# Mutating a nanobody against a DUF697 protein

The target is a DUF697 domain-containing protein from Burkholderiales.

Target sequence: MANELFLPPSTLEDIEATKSRCKALVTKRALMSAGVSMVPIPGLDFATDVGLLMRLLPEINRLFGLTPAQIERLNPRKQILVYRAMVTFGGALIGRLVTQSLVIQTLKSVGIRLTTKQATKYVPIAGQALSAALGFTAIRYVGLKHIEDCVRVLKGVINDEQQAAAGYPKAERVR

Starting nanobody, numbered sequentially like the target: QVQLQESGGGLVQPGGSLRLSCAASGTGFNLGDMGWYRQAPGKERELVASIFSDDDTIYAESVEGRFTISRDNVKNTLYLQMNSLKPEDTAMYYCRDYLTNSWGQGTQVTVSS

Backbone model:
Amino acid sequence: MANELFLPPSTLEDIEATKSRCKALVTKRALMSAGVSMVPIPGLDFATDVGLLMRLLPEINRLFGLTPAQIERLNPRKQILVYRAMVTFGGALIGRLVTQSLVIQTLKSVGIRLTTKQATKYVPIAGQALSAALGFTAIRYVGLKHIEDCVRVLKGVINDEQQAAAGYPKAERVR
Amino acid sequence: QVQLQESGGGLVQPGGSLRLSCAASGTGFNLGDMGWYRQAPGKERELVASIFSDDDTIYAESVEGRFTISRDNVKNTLYLQMNSLKPEDTAMYYCRDYLTNSWGQGTQVTVSS
């Protein structure tokens, strides 16, 4: 199957398998970004990190079946369940075209979070870490967080499908 | 600034074992995402093993099953247990902290009869 219209994983076992595959992909790409250079490069090497995430985040969406194109090909009932789960459980990246501005915003917010977490432990170096060394950690954090958001959305869809199949009424099912 | 100091290298016969240590120091430092790298003369530095903040690990294919990465967060020390050493494991071994991109100065491991 070569097309981008693959269905989302539909069982908990398949979700876990996809999670593991994506985690390995994220970790491999973050290690490639880290490279072996001992010489600090001024700035965050931000363009490289942005470019890597511009490729990585859509691939995670594709493997979970959660690109806009994949969602649009679902039957209308499943589309509603997916969008509802995205509002309830999802992060900012699911079901969207991953734009450069969104990646830049994500990296900046993660960089602040990472330097704040490390400030209690690395106060003298927090600015230096932000400028030179955040590539691996930021990419892995962003990637893993996004994977967890995808997993949460799909588990929500499975739960809602099971309740609908069992015939249990919900007040909001009248639409 | 994080300071990393490797130790535990030396001369060992093929089939032998060594345990490398990497002591980490610096105000407020705790071990997170870290790795061991090595560089043989005339070769590029290569990844040997990494351990991450969620305790997941990755090994180079050439060392998997023989080397074990671990850490002690109380002592702020990263370890590499190297078993069944081969002459091709001869290299300078470096520890690295990924968050700060800090490297130690290295410890030499030489495997020869």
């Amino acid at each position: 199957m070569a097309n981008e219209l693959f269905l989302p994983p539909s069982t908990l076992e398949d979700i876990e398998a996809t999670k593991s595959r994506c985690k390995a992909l994220v970790t491999k790409r973050a290690l490639m970004s880290a490279g072996v250079s001992m010489v600090p490069i001024p700035g965050l090497d931000f363009a490289t990190d942005v470019g890597l995430l511009m490729r990585l985040l859509p691939e995670i969406n594709r493997l979970f079946g959660l690109t806009p194109a994949q969602i649009e090909r679902l039957n209308p009932r499943k589309q509603i369940l997916v969008y509802r789960a995205m509002v309830t459980f999802g992060g900012a990246l699911i079901g969207r075209l991953v734009t450069q501005s969104l990646v830049i915003q994500t990296l900046k917010s993660v960089g602040i979070r990472l330097t704040t977490k490390q400030a209690t432990k690395y106060v003298p170096i927090a600015g230096q870490a932000l400028s030179a060394a955040l590539g691996f950690t930021a990419i892995r954090y962003v990637g893993l967080k996004h994977i967890e958001d995808c997993v949460r959305v799909l588990k929500g869809v499975i739960n809602d499908e099971q309740q609908a199949a069992a015939g249990y009424p919900k007040a909001e099912r009248v639409r | 600034q994080v300071q990393l100091q490797e130790s535990g290298g030396g001369l060992v016969q093929p089939g032998g074992s060594l345990r490398l240590s990497c002591a980490a120091s610096g105000t407020g430092f705790n071990l997170g995402d870290m790795g061991w790298y090595r560089q043989a003369p005339g070769k590029e530095r290569e990844l040997v093993a990494s351990i991450f903040s969620d305790d997941d690990t990755i090994y180079a294919e050439s060392v998997e099953g023989r080397f074990t990465i671990s850490r002690d967060n109380v002592k702020n020390t990263l370890y590499l247990q190297m078993n069944s050493l081969k002459p091709e494991d001869t290299a300078m071994y470096y520890c690295r902290d990924y968050l700060t991109n800090s490297w130690g100065q290295g410890t030499q491991v030489t495997v020869s009869s």

Every structure here is modelled, and every gain, loss or tie in binding is a computational estimate rather than a measurement.

## Candidate 1: D33E and D54E

Should the binder carry D33E and D54E, its predicted affinity falls. In the starting design, our template, D33 in CDR1 rests against target F136, and D54 in CDR2 forms salt bridges with target K23 and R140. Glutamate keeps the charge but reaches further, which may spoil the fit. The model cannot place this variant reliably.

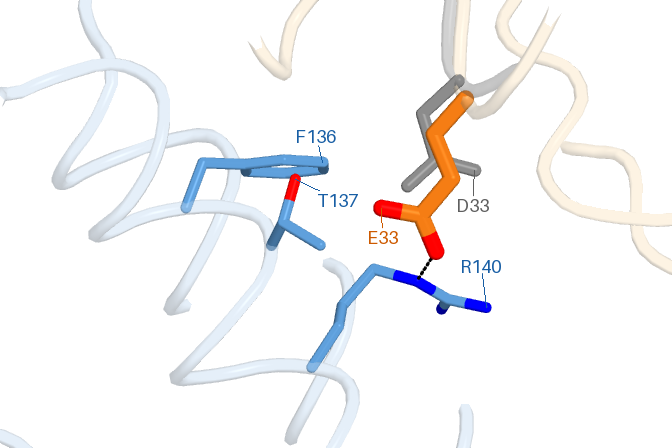
D33E near target F136, T137 and R140, with the old side chain gray, the new one orange and target residues blue. In every panel, a dashed line is a polar contact in that particular model; the text follows the consensus of the predictions, so the two can differ.

## Candidate 2: G28I and F29G

The G28I/F29G variant is expected to bind about as tightly as the template. In CDR1, G28 only grazes target K121 and Y122, while F29 leans on Y122. Neither replacement keeps a lasting contact, and framework R45 leaves target M38, so these interactions seem dispensable.

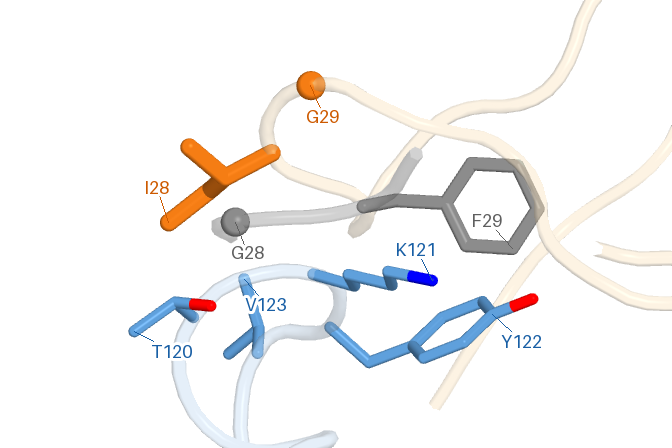
G28I and F29G near target T120, K121 and Y122.

## Candidate 3: D54E and I58V

With D54E and I58V introduced, computed affinity holds about steady. E54 keeps the salt bridge to target R140 but loses K23. Also in CDR2, the shorter V58 merely brushes target T27 and L31, where isoleucine sat against L31. Since D54E is tolerated here, D33E becomes the likelier problem in candidate 1.

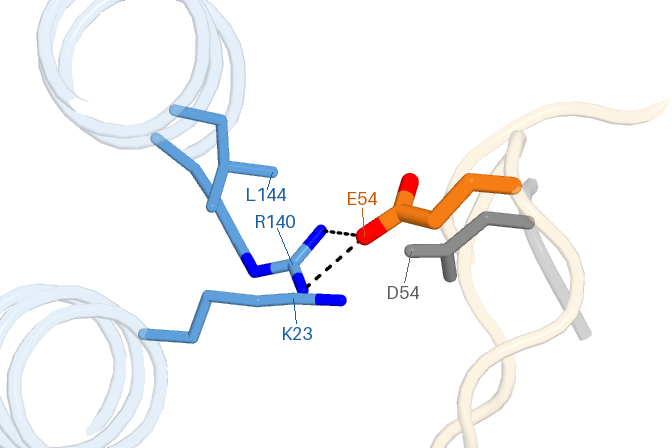
D54E near target K23 and R140.

## Candidate 4: G28N and L99N

Carrying G28N and L99N, the binder is predicted to attach about as firmly as before. N28 reaches target T120, and position 99 in CDR3 trades packing against target T137 for a hydrogen bond to it. Binder D56 loses its salt bridge with target K23, so gains and losses may cancel.

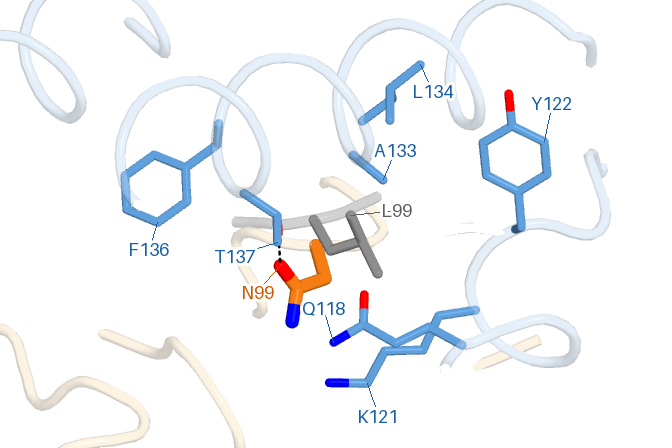
L99N near target Q118, L134 and T137.

## Candidate 5: L31I and S53Y

Should the binder carry L31I and S53Y, its predicted affinity rises. Binder position 31 in CDR1 has no stable contact either way. In CDR2, serine 53 has none either, but tyrosine reaches target L144, and binder L99 picks up target L134. An aromatic ring covering a leucine is a plausible source of the gain, though neither mutation is tested alone. This becomes the template.

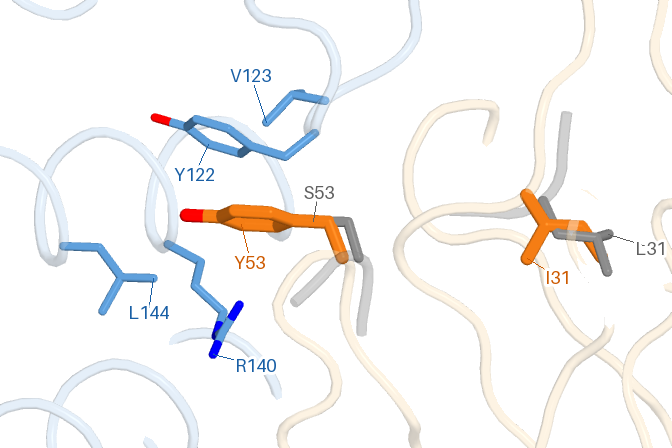
S53Y and L31I, with target Y122, V123, R140 and L144.

## Candidate 6: N30D and D56Y

The N30D/D56Y variant is expected to bind less tightly than the template. Position 30 in CDR1 stays off the target. In CDR2, D56 now lies against target K23 and pairs with R140, whereas tyrosine gives up that salt bridge and covers K23 and T27. Binder I58 gains target K28, but L99 loses target T137. The new packing apparently falls short in this combination.

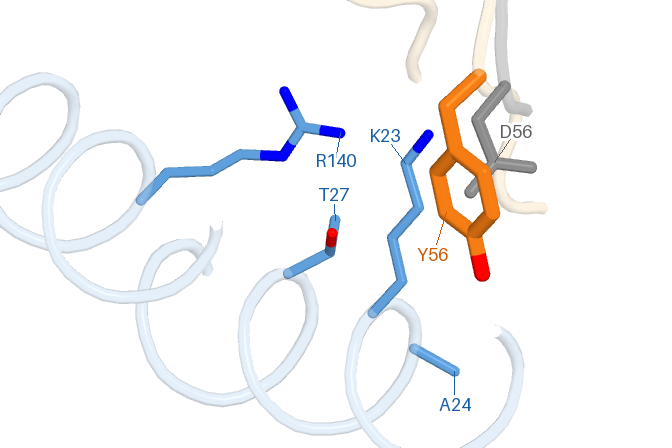
D56Y near target K23, T27 and R140.

## Candidate 7: S50Q and F52I

With S50Q and F52I introduced, computed affinity falls sharply, and no dependable binding mode emerges. Both lie in CDR2, where S50 skims target L31 and F52 nestles against target T27, F136 and R140. Isoleucine lacks the broad ring that suits this surface, and glutamine may crowd the space beside it.

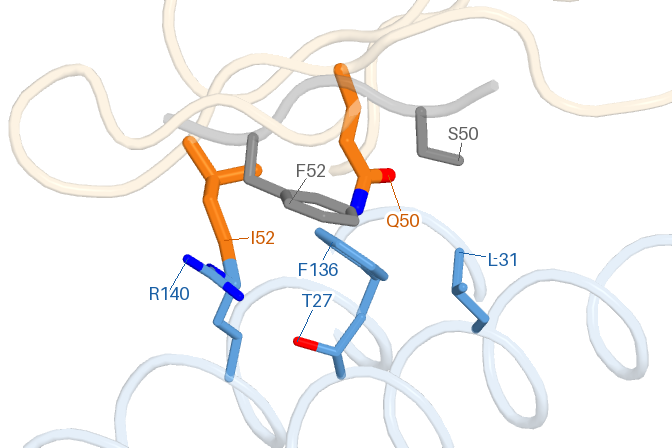
F52I and S50Q near target T27, L31, F136 and R140.

## Candidate 8: D56Y and I58V

Carrying D56Y and I58V, the binder is predicted to attach more firmly. Y56 again exchanges the salt bridge with target R140 for packing along K23 and T27, while V58 keeps isoleucine's contact with target L31. Each mutation has appeared before without a gain, so context seems to matter: perhaps the smaller valine lets the tyrosine settle. Both join the template.

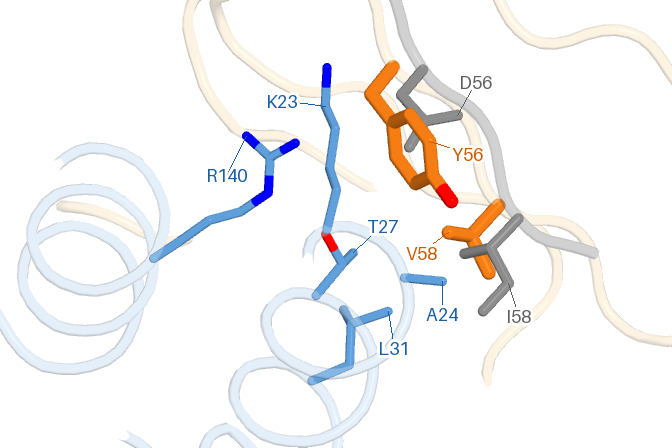
D56Y and I58V near target K23, T27, L31 and R140.

## Candidate 9: F52D and Y56D

Should the binder carry F52D and Y56D, its predicted affinity drops steeply, leaving no trustworthy pose. F52 covers target T27, L31, F136 and R140, and Y56 covers K23 and T27. Earlier templates accommodate aspartate at 56, so suspicion falls mainly on 52, where a small charged group would face largely nonpolar surface.

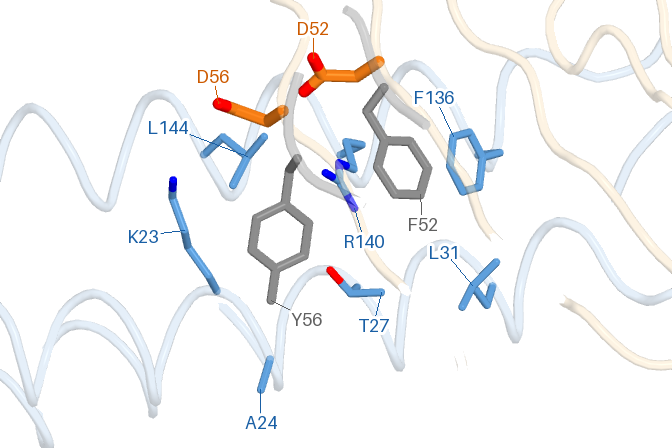
F52D and Y56D near target K23, T27, L31, F136 and R140.

## Candidate 10: T27W and Y98M

The T27W/Y98M variant is expected to bind far less tightly. In CDR1, binder T27 hardly meets target K121, while tryptophan lies against target Y122 and P124. In CDR3, Y98 fits against target L31, A34 and F136, and methionine loses A34. A flexible chain may fill this patch less well than a ring, though the bulky tryptophan could also be responsible.

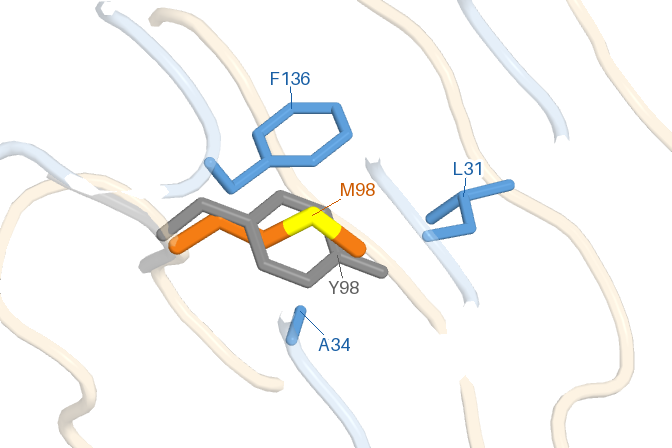
Y98M near target L31, A34 and F136.

## Candidate 11: D33S and S50N

With D33S and S50N introduced, computed affinity falls a long way, and the pose becomes uncertain. The template's D33 touches target F136 and hydrogen-bonds to T137, which serine may be too short to do. Asparagine also adds polar bulk where S50 skims target L31.

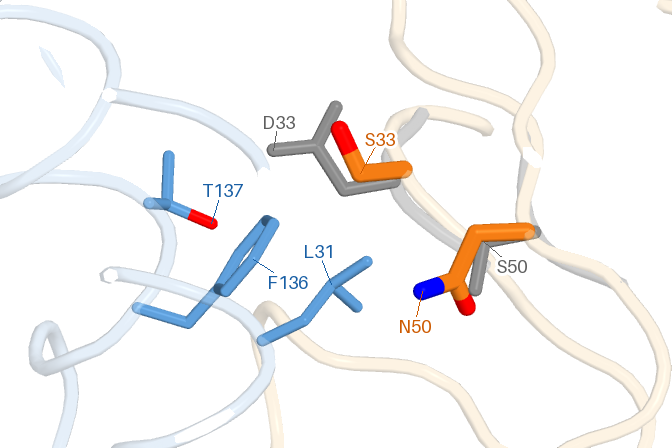
D33S and S50N laid onto the template's pose, near target L31, F136 and T137.

## Candidate 12: V58K and Y98T

Carrying V58K and Y98T, the binder is predicted to attach much less firmly, with no convincing placement. Both original residues touch target L31, and Y98 also meets A34 and F136. Lysine brings charge to this hydrophobic patch and threonine would cover little of it, so either could hurt.

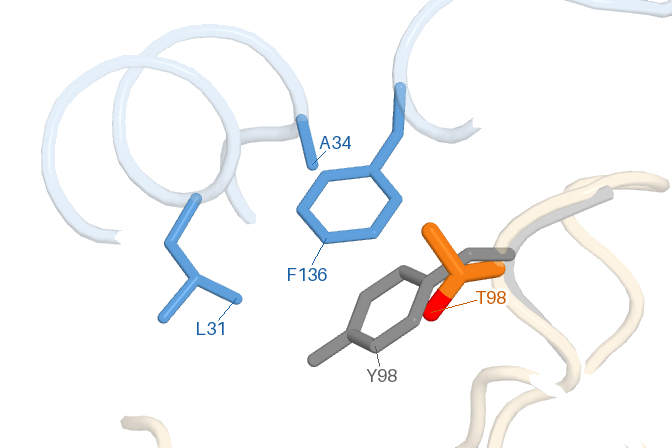
Y98T laid onto the template's pose, near target L31, A34 and F136.

## Candidate 13: Y56D and V58E

Should the binder carry Y56D and V58E, its predicted affinity plunges, and the model finds no reliable pose. The mutations remove the ring lying on target K23 and T27 and the valine against target L31. Nearby target lysines might seem to invite acids, but position 58 appears to prefer a nonpolar side chain.

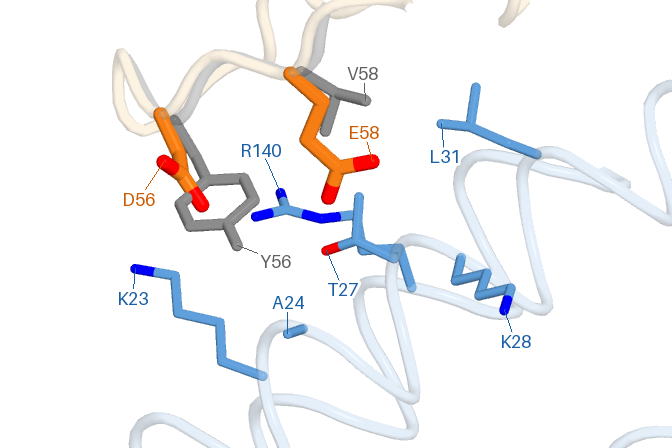
Y56D and V58E laid onto the template's pose, near target K23, T27, K28 and L31.

## Candidate 14: R96S and Y98L

The R96S/Y98L variant is expected to bind far more weakly, and its placement is unresolved. R96 in CDR3 rests on target A34 and hydrogen-bonds to the backbone of A34 and G35, a reach serine cannot match. Leucine keeps position 98 hydrophobic but removes the ring facing target L31, A34 and F136.

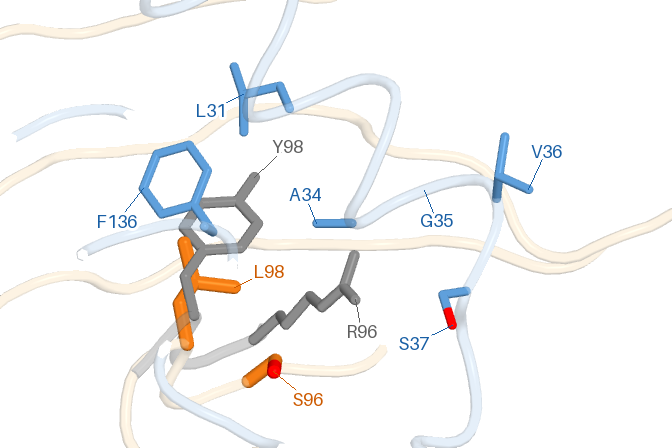
Y98L and R96S near target L31, A34, G35 and F136.

## Candidate 15: F29M and R96Q

With F29M and R96Q introduced, computed affinity falls sharply. Position 29 has no lasting contact in either the template or the variant. Q96 keeps the backbone hydrogen bond to target G35 but lets go of A34. Framework Y37 and W103 both lose target V36, although W103 gains G35. Arginine may therefore help seat the neighbouring framework too.

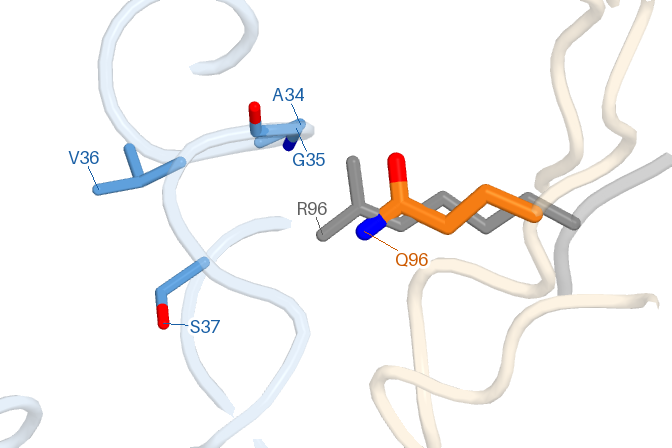
R96Q near target A34, G35 and V36.

## Candidate 16: S50T and Y53N

Carrying S50T and Y53N, the binder is predicted to attach much less firmly. T50 presses on target L31, which serine only skims, while N53 loses tyrosine's contact with target L144. This fits a useful role for the ring at 53, although extra bulk at 50 may also cost something.

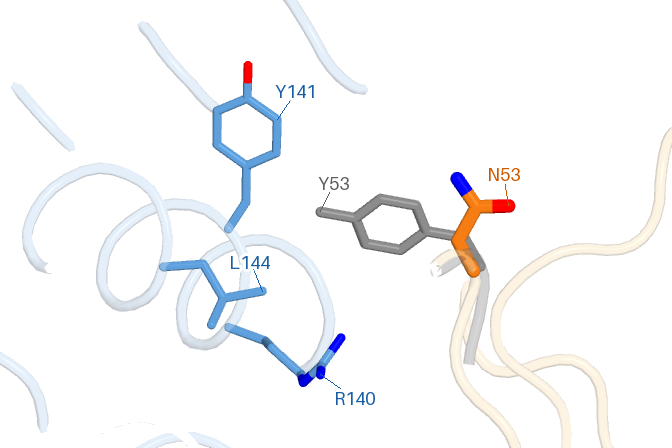
Y53N near target R140, Y141 and L144.

## Candidate 17: F52E and D54K

Should the binder carry F52E and D54K, its predicted affinity drops steeply, with no credible pose. Glutamate replaces the ring against target T27, L31, F136 and R140. Lysine puts a positive charge where D54 pairs with target K23 and R140, probably turning attraction into repulsion.

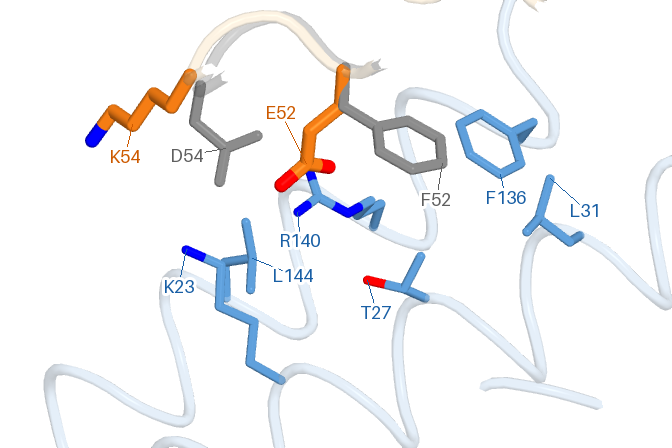
F52E and D54K laid onto the template's pose, near target K23, L31, F136 and R140.

## Candidate 18: N30D and S50G

The N30D/S50G variant is expected to bind more tightly than the template. Neither new residue holds a contact with the target. Binder V58 also loses target L31, and R96 stops packing on target A34 while keeping its hydrogen bonds. The contacts do not explain the gain, though glycine may leave room around target L31. Both mutations are kept.

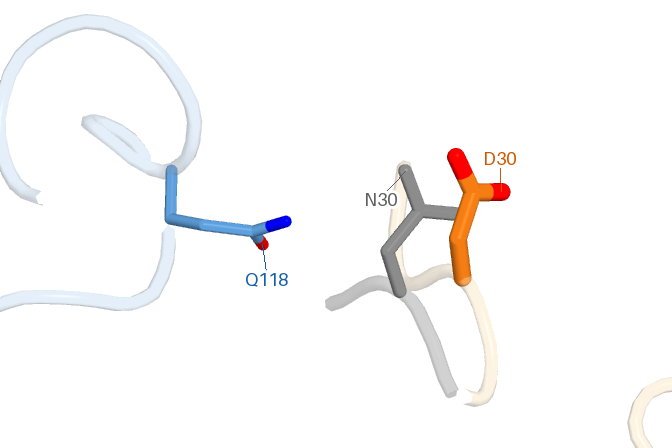
N30D near target Q118.

## What this target wants from a binder

Candidate 18 is the best design overall, predicted to bind far better than the start. It carries N30D, L31I, S50G, S53Y, D56Y and I58V, and its modelled interface is confident.

Final sequence: QVQLQESGGGLVQPGGSLRLSCAASGTGFDIGDMGWYRQAPGKERELVAGIFYDDYTVYAESVEGRFTISRDNVKNTLYLQMNSLKPEDTAMYYCRDYLTNSWGQGTQVTVSS

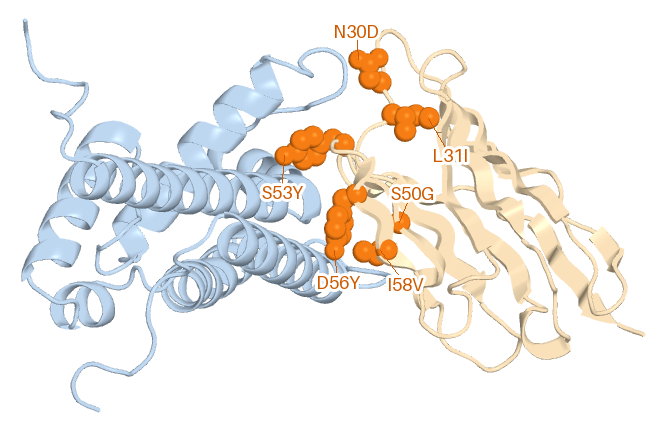
The final complex, with the target pale blue, the binder pale orange and side chains that differ from the start as orange spheres.

The predictions favor aromatic rings against the target's helices. Binder F52 covers target T27, L31, F136 and R140, and Y98 covers L31, A34 and F136. Binder Y53 reaches target Y141 and L144, while Y56, favored alongside valine at 58, lies on K23 and T27.

They also favor well-placed polar groups: an acid at binder 54 for target K23 and R140, aspartate at 33 for T137, and arginine at 96 for the backbone of A34 and G35. Framework Y37 and W103 add packing on target V36, and framework L47 on target L31. Binder positions 28, 29 and 99 look more forgiving.

The predictions argue against removing the rings at 52, 53 or 98, shortening R96, placing charge at 58 or a positive charge at 54, and exceeding serine's size at 50. Because every mutation arrives with a partner, these preferences for individual positions remain inferences.